# Antibody substitutions against a Levilactobacillus DsrE family protein

The target is a small DsrE family protein from Levilactobacillus. The site is a mixed surface of helices, strands and loops, with charged side chains lying beside small nonpolar patches.

Target sequence: MKLGVILESKDPETVWNALRFGVAGLEAGHAVHLFLMGGGVELATAGNARYDVTGELTRFETAGGTVLACGTCLKNRHLPSSPDCPAGTMTDCVDLVVWADKTVTF

Starting antibody Fv: VH: EVQLVQSGAEVKKPGESLKISCKGSGYISTSDVFGWVRQMPGKGLEWMGMIFLRDSLTRYSPSFQGQVTISADKSITTAYLQWSSLKASDTAMYYCARNGVHGSPRPGDPWGQGTLVTVSS VL: DIVMTQTPLSSPVTLGQPASISCRSSQSFQNKAELLLISWLQQRPGQPPRLLIYKLSYRLSGVPDRFSGSGAGTDFTLKISRVEAEDVGVYYCMQSLQGPPTFGGGTKVEIK

Structure prediction before any mutation:
């Protein structure tokens, strides 16, 4: 299956679980694309000692998961587009939803 | 600056065991993944497998599953590649690398200098 | 496993002229997200490989802007706009869409 994941939160546990969901989907043989918007564009700095977001992101990416981040949401937070979270558009988010068999929002 | 320093060149006979190492210096996160790439003489690159430092979870290329063992000691930030019984066809250069070649690039991802393994009678 | 096929095997170029390296995958990359799983490595003579470009078109820190990556579907290209002496080496494409990561066979860039 093709799974689209939208992440809107910077809450450490929420971000961590979105990535864990993505890893589990990839390991079960599904394709998983992650789109970040709102607080979710802060994914790279969201983790802490209890919720190892960086470690789950590493697992997600090494399993073939992809991440795009809303460019407007990055700009509104004065965050740069970075190679870790390549900038995309709301058109890219719509394309993710059209591509997916199922979508989940965190 | 992070550096990966690999153990020295090895000359071995078929049937012998071997364990080579890759030690990280500088800042190494337990969130990092380390792994190994083989380059046979005059040939291209082959991804062998990787290990997550956090929990020692390993993933192998199907071509190397059961042929080598990848392990790590996160207390000294060192990854290992190990053979129980070397073959002449194991003669190659072996590189360790962090993150990027394993699919999760980070700025400044280092490679080790390589360990030349020669297996001959 | 996804097979990555590189052409040409050798690319002799005159200093200051462009070089173009092609990589074709055995499976199609279906959208912008999947294209982010294409990378390029550079191996200079006698040195370890290094990641040059990842996520299709992003240069790693310290990589000159004369290097660019692009592609869609099954066809990917690394371009060097003006080849310099330090660009001599072997270039590999890599996919991480499906495990295991796999490399192309390499393209040697050399000065003629």

The prefixes H: and L: mark the antibody's heavy and light chains, and unprefixed residues belong to the target. Numbering runs sequentially along each chain. All structures and changes in binding here are computed, and none has been checked by experiment.

In the starting model, the heavy chain grips the target helix around T58, R59, E61 and T62, while the light chain spreads over H33, T66, L68, P83 and P86. This design is the first running best.

## 1. H:G103N and L:L36A

With H:G103N and L:L36A together, predicted binding is far weaker than for the start. H:G103 only grazes E61 and T62, whereas L:L36 rests against L68 and P86. The variant cannot be placed reliably, so its contacts are unknown. Alanine may leave that nonpolar patch uncovered, or asparagine may strain CDR-H3 where glycine fits, and the two cannot be separated.

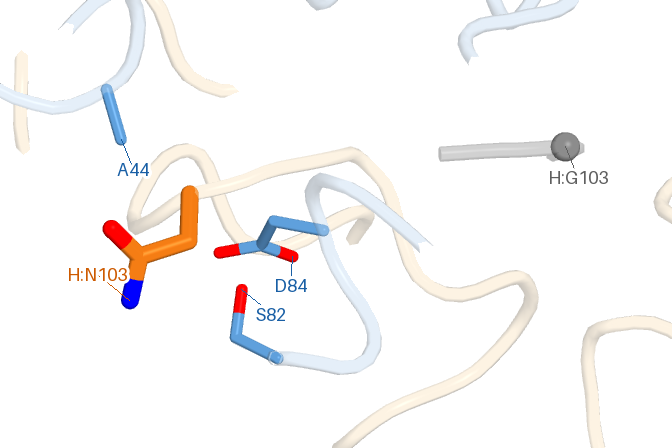
H:G103N, laid onto the earlier pose near S82 and D84, with the old residue in gray, the new in orange and the target's in blue. Dashes in these pictures mark polar contacts in a single prediction; the description keeps to bonds found in a majority of the models.

## 2. L:N31P

L:N31P also makes predicted binding much weaker. The asparagine, in CDR-L1, brushes H33 and W99. Proline makes no lasting contact, and nearby L:A33 loses its hold on H33. Because proline restricts the backbone and lacks an amide hydrogen, the likely cost is a distorted loop.

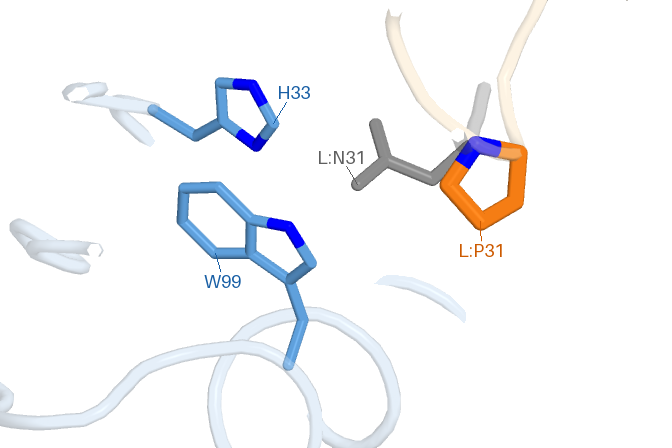
L:N31P beside target H33 and W99.

## 3. H:R54S and H:L57V

Pairing H:R54S with H:L57V gives far weaker predicted binding. In CDR-H2, H:R54 forms salt bridges with D52 and E56, despite the like charge of R59 nearby, and H:L57 leans on R59. The variant's pose is too uncertain to read. Serine cannot pair charges and valine has a shorter reach, so either could be responsible.

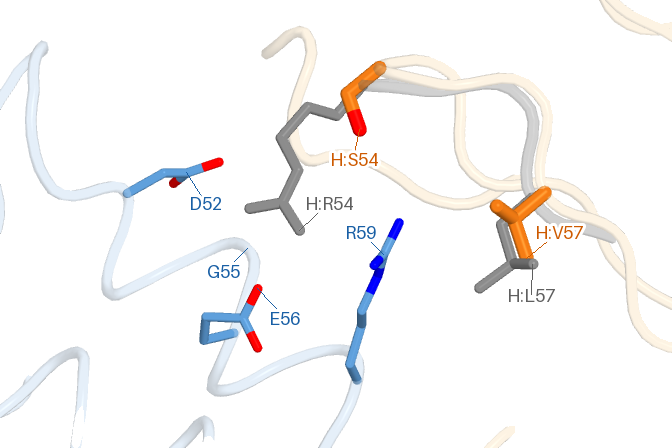
H:R54S and H:L57V, laid onto the earlier pose near D52, E56 and R59.

## 4. H:F52Y and H:R106F

Predicted binding is about the same with H:F52Y and H:R106F, so the start remains the running best. H:F52 lies against T58 and R59, and tyrosine keeps only R59. In CDR-H3, H:R106 trades a hydrogen bond to T58 and a salt bridge with E61 for a phenyl ring against T62. H:R59 also loses its salt bridge with E27, and H:S104 its contact with T58. The new aromatic packing may offset these losses.

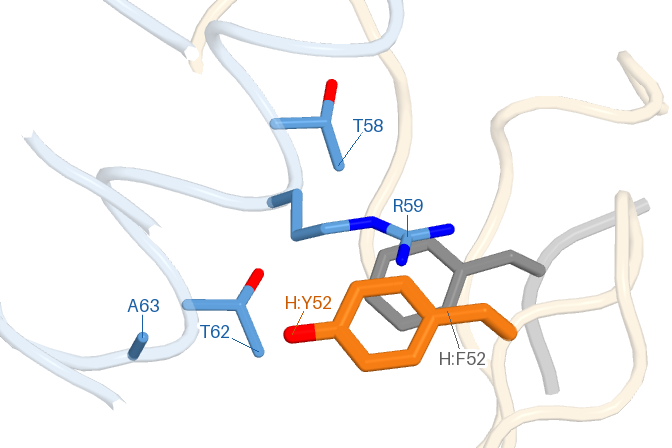
H:F52Y with target T58, R59, T62 and A63.

## 5. L:L37H and L:K55A

The design carrying L:L37H and L:K55A is predicted to bind far more weakly. L:L37 covers G64 and T66. L:K55, in CDR-L2, forms a salt bridge with E61, lies against P83 and hydrogen-bonds to its backbone. No dependable pose emerges for the variant. Alanine cannot reproduce the lysine's polar bonds, which is a plausible cause, but histidine may also fit the leucine's place poorly.

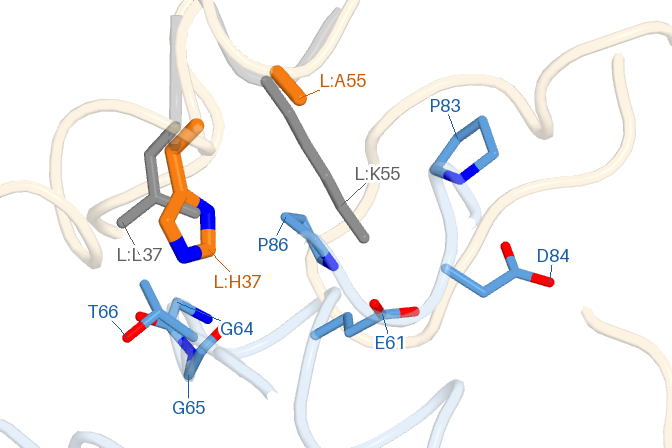
L:K55A and L:L37H, laid onto the earlier pose near E61, G64, T66 and P83.

## 6. L:P100R

L:P100R strengthens predicted binding, and this design becomes the running best. Neither proline nor arginine holds a steady contact with the target from this CDR-L3 position. However, neighbouring L:G99 gains a backbone-to-backbone hydrogen bond with A63, and H:R59 settles against A63 too. Removing proline probably frees the loop to present its backbone.

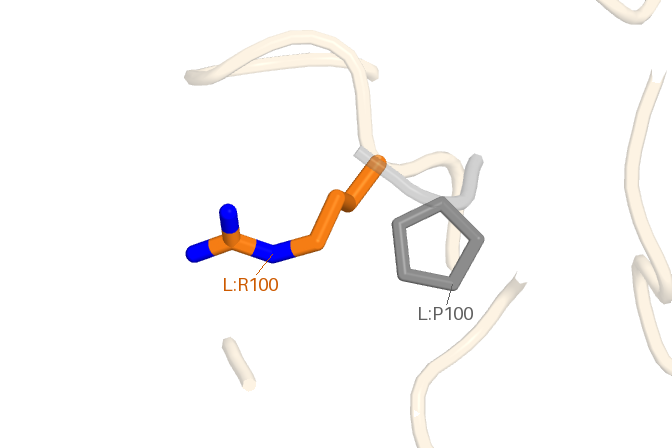
L:P100R, with no target residue near enough to be drawn.

## 7. L:Q98K

Adding L:Q98K leaves predicted binding essentially unchanged, and it is not kept. Glutamine and lysine both merely skim A63 and G64, neither of which offers a charged partner for the new amine.

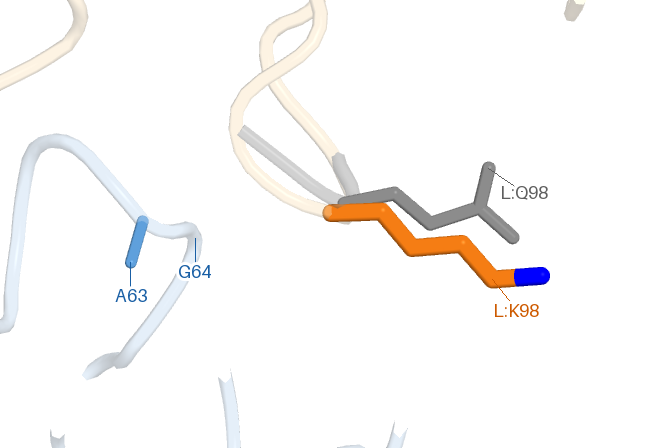
L:Q98K near target A63 and G64.

## 8. L:G99R

Predicted binding is weaker with L:G99R. Arginine lies against A63 and hydrogen-bonds to the backbone of L26, and H:S104 gains packing with E61, but the glycine's backbone bond to A63 disappears. That close main-chain approach seems worth more than the contacts replacing it, so glycine stays.

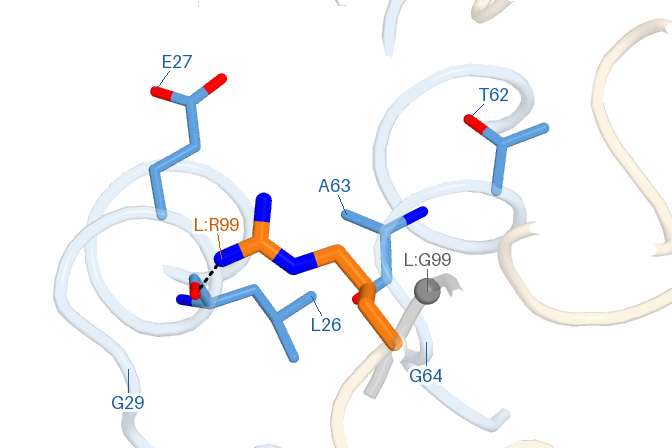
L:G99R among target L26, E27, A63 and G64.

## 9. L:N31G

L:N31G makes no appreciable difference to predicted binding and is set aside. In the running best, the asparagine hydrogen-bonds to H33. Glycine gives that up, while L:E34 comes to rest against H33, perhaps compensating. The side chain thus looks dispensable, which supports a backbone explanation for proline's effect here.

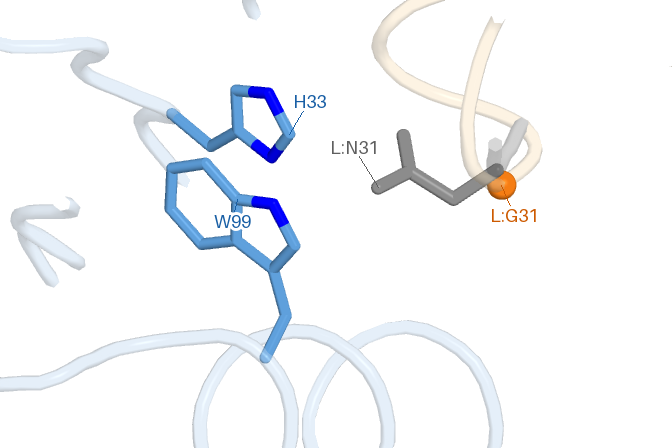
L:N31G with target H33 and W99.

## 10. H:R59S and L:L35A

Together, H:R59S and L:L35A give stronger predicted binding, and both enter the running best. H:R59, in CDR-H2, touches A63 and hydrogen-bonds to the backbone of T62; serine does neither. Light-chain position 35 has no stable target contact as leucine or alanine. The gains appear elsewhere in CDR-L1, where L:Q30 meets W99 and L:E34 both lies against H33 and hydrogen-bonds to it. The loop may be seated better, although neither substitution can be credited alone.

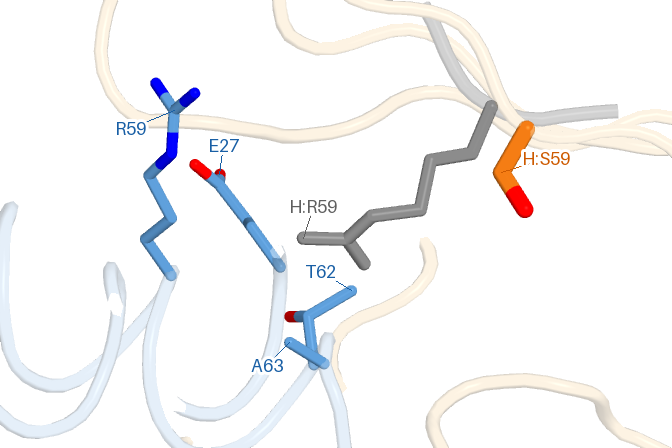
H:R59S near target E27, R59, T62 and A63.

## 11. H:H102G

With H:H102G, predicted binding holds about level, and the running best keeps its histidine. Either residue makes only glancing contact with E61 and T62, and H:S104 gains packing with E61 in the variant. The imidazole ring appears to contribute little in this setting.

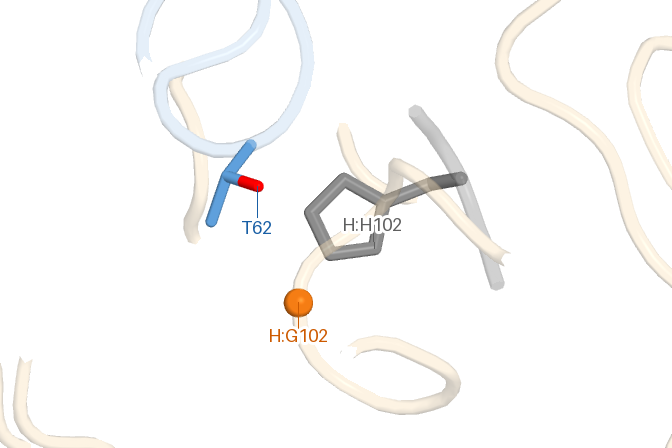
H:H102G near T62, with the old binder laid onto the new pose.

## 12. L:K32M

L:K32M weakens predicted binding and is dropped. This CDR-L1 lysine lies along L68 and D92 and hydrogen-bonds to the backbone of A87. Methionine retains only L68, and added packing between H:S104 and E61 does not make up the difference. The position seems to need a hydrogen-bond donor at the end of its long chain, with a positive charge probably welcome beside D92.

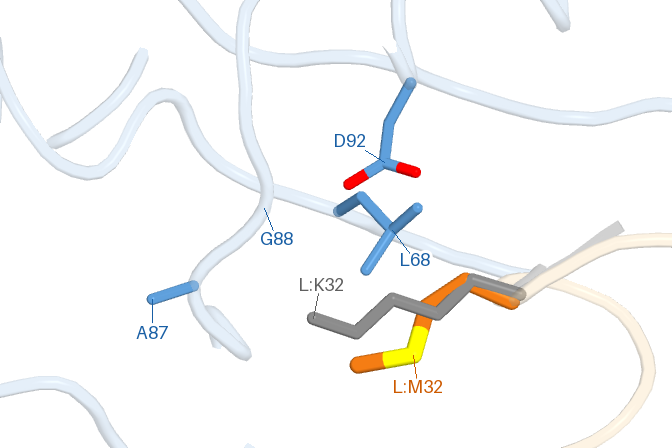
L:K32M with target L68, A87, G88 and D92.

## 13. H:D109A

Predicted binding is stronger after H:D109A, which joins the running best. Neither side chain engages the target steadily. The change shows at H:R106, in the same CDR-H3 loop, which now lies against L57 and forms salt bridges with E61 and D84. One reading is that the aspartate competes for the arginine or biases the loop, so that removing it lets H:R106 reach the target's acids.

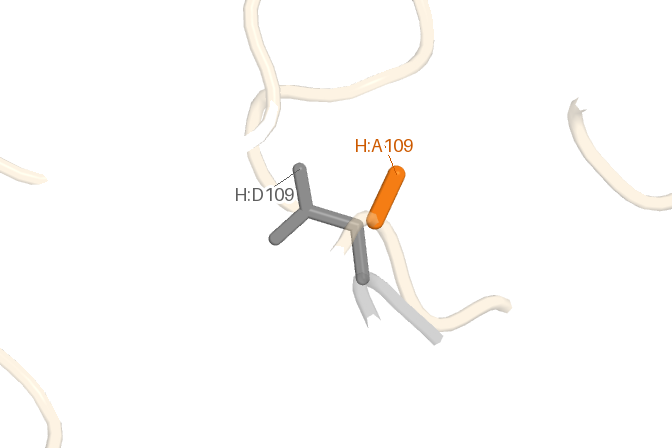
H:D109A, with no target residue within drawing range.

## 14. L:N31T

L:N31T leads to weaker predicted binding. The asparagine now only brushes D95, L96 and W99, whereas threonine sits against H33 and W99. H:L57 also gains contact with E27, and L:K32 a salt bridge with D92. Yet H:R106 loses L57, E61 and D84, which probably outweighs those gains. The contacts do not show how the effect travels from CDR-L1 to CDR-H3.

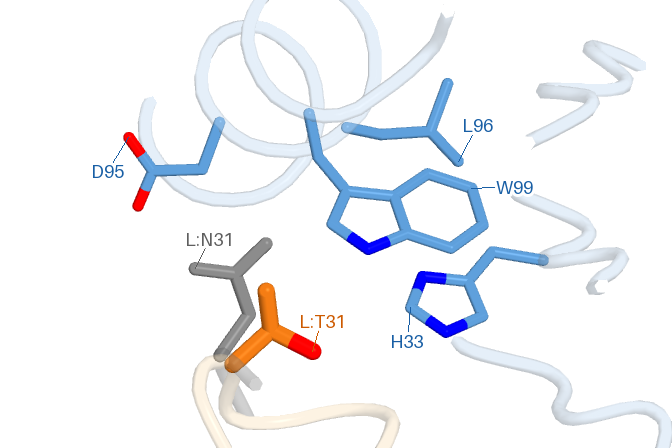
L:N31T among target H33, D95, L96 and W99.

## 15. L:N31I

For L:N31I, predicted binding is comparable to the running best, and asparagine stays. Isoleucine turns the faint contacts with D95, L96 and W99 into firmer packing. L:A33 and L:L36 gain contacts with T66, and L:Q98 hydrogen-bonds to the backbone of G29, but L:E34 loses its hydrogen bond to H33. Extra contact therefore need not mean stronger predicted binding. Isoleucine is also β-branched, so branching alone cannot explain threonine's result.

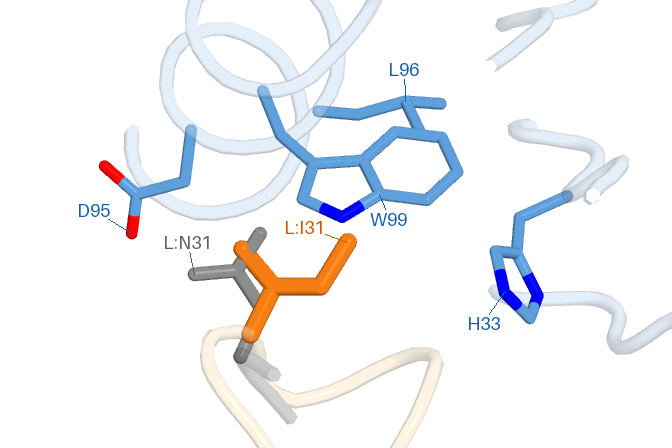
L:N31I beside target H33, D95, L96 and W99.

## The overall best design

Design 13 is the overall best, carrying L:P100R, H:R59S, L:L35A and H:D109A. Its predicted binding is far stronger than the start's, and its interface is modelled with confidence. None of the substituted residues steadily touches the target, so they appear to act through other residues.

Final sequence: VH: EVQLVQSGAEVKKPGESLKISCKGSGYISTSDVFGWVRQMPGKGLEWMGMIFLRDSLTSYSPSFQGQVTISADKSITTAYLQWSSLKASDTAMYYCARNGVHGSPRPGAPWGQGTLVTVSS VL: DIVMTQTPLSSPVTLGQPASISCRSSQSFQNKAEALLISWLQQRPGQPPRLLIYKLSYRLSGVPDRFSGSGAGTDFTLKISRVEAEDVGVYYCMQSLQGRPTFGGGTKVEIK

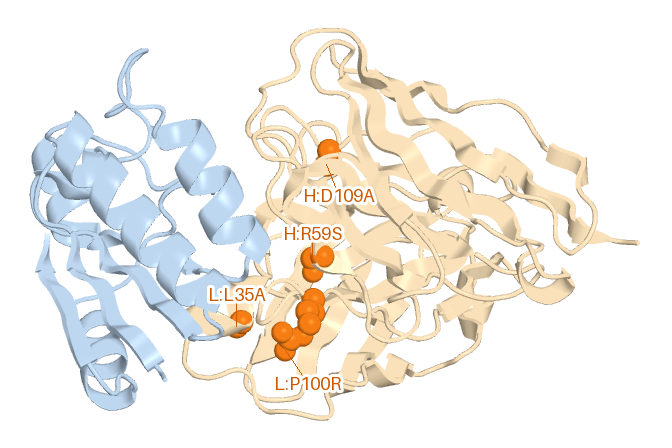
The final complex, with the target pale blue, the binder pale orange and side chains that differ from the start as orange spheres.

## What this target wants from a binder

The predictions favor long, positively charged side chains at the target's acids and exposed backbone: H:R106 at E61 and D84, L:K55 at E61 and P83, H:R54 at E56, and L:K32 at A87 and D92. Only L:K32 is tested alone, and the case for H:R106 rests on later designs, since an early paired replacement is tolerated. H:D55 supplies the opposite charge for R59.

Around these, the models favor leucine and aromatic packing, with L:L36 on L68 and P86, L:L37 on G64 and T66, L:Y54 and L:Y58 around P83, and H:F52 on R59 and T62. Glycine suits L:G99, where the backbone itself bonds to A63.

The predictions argue against proline at light-chain positions 31 and 100, threonine in place of L:N31, arginine in place of L:G99, an uncharged methionine for L:K32, and aspartate at heavy-chain position 109. Overall, they favor keeping the contact residues and adjusting the neighbours that position them.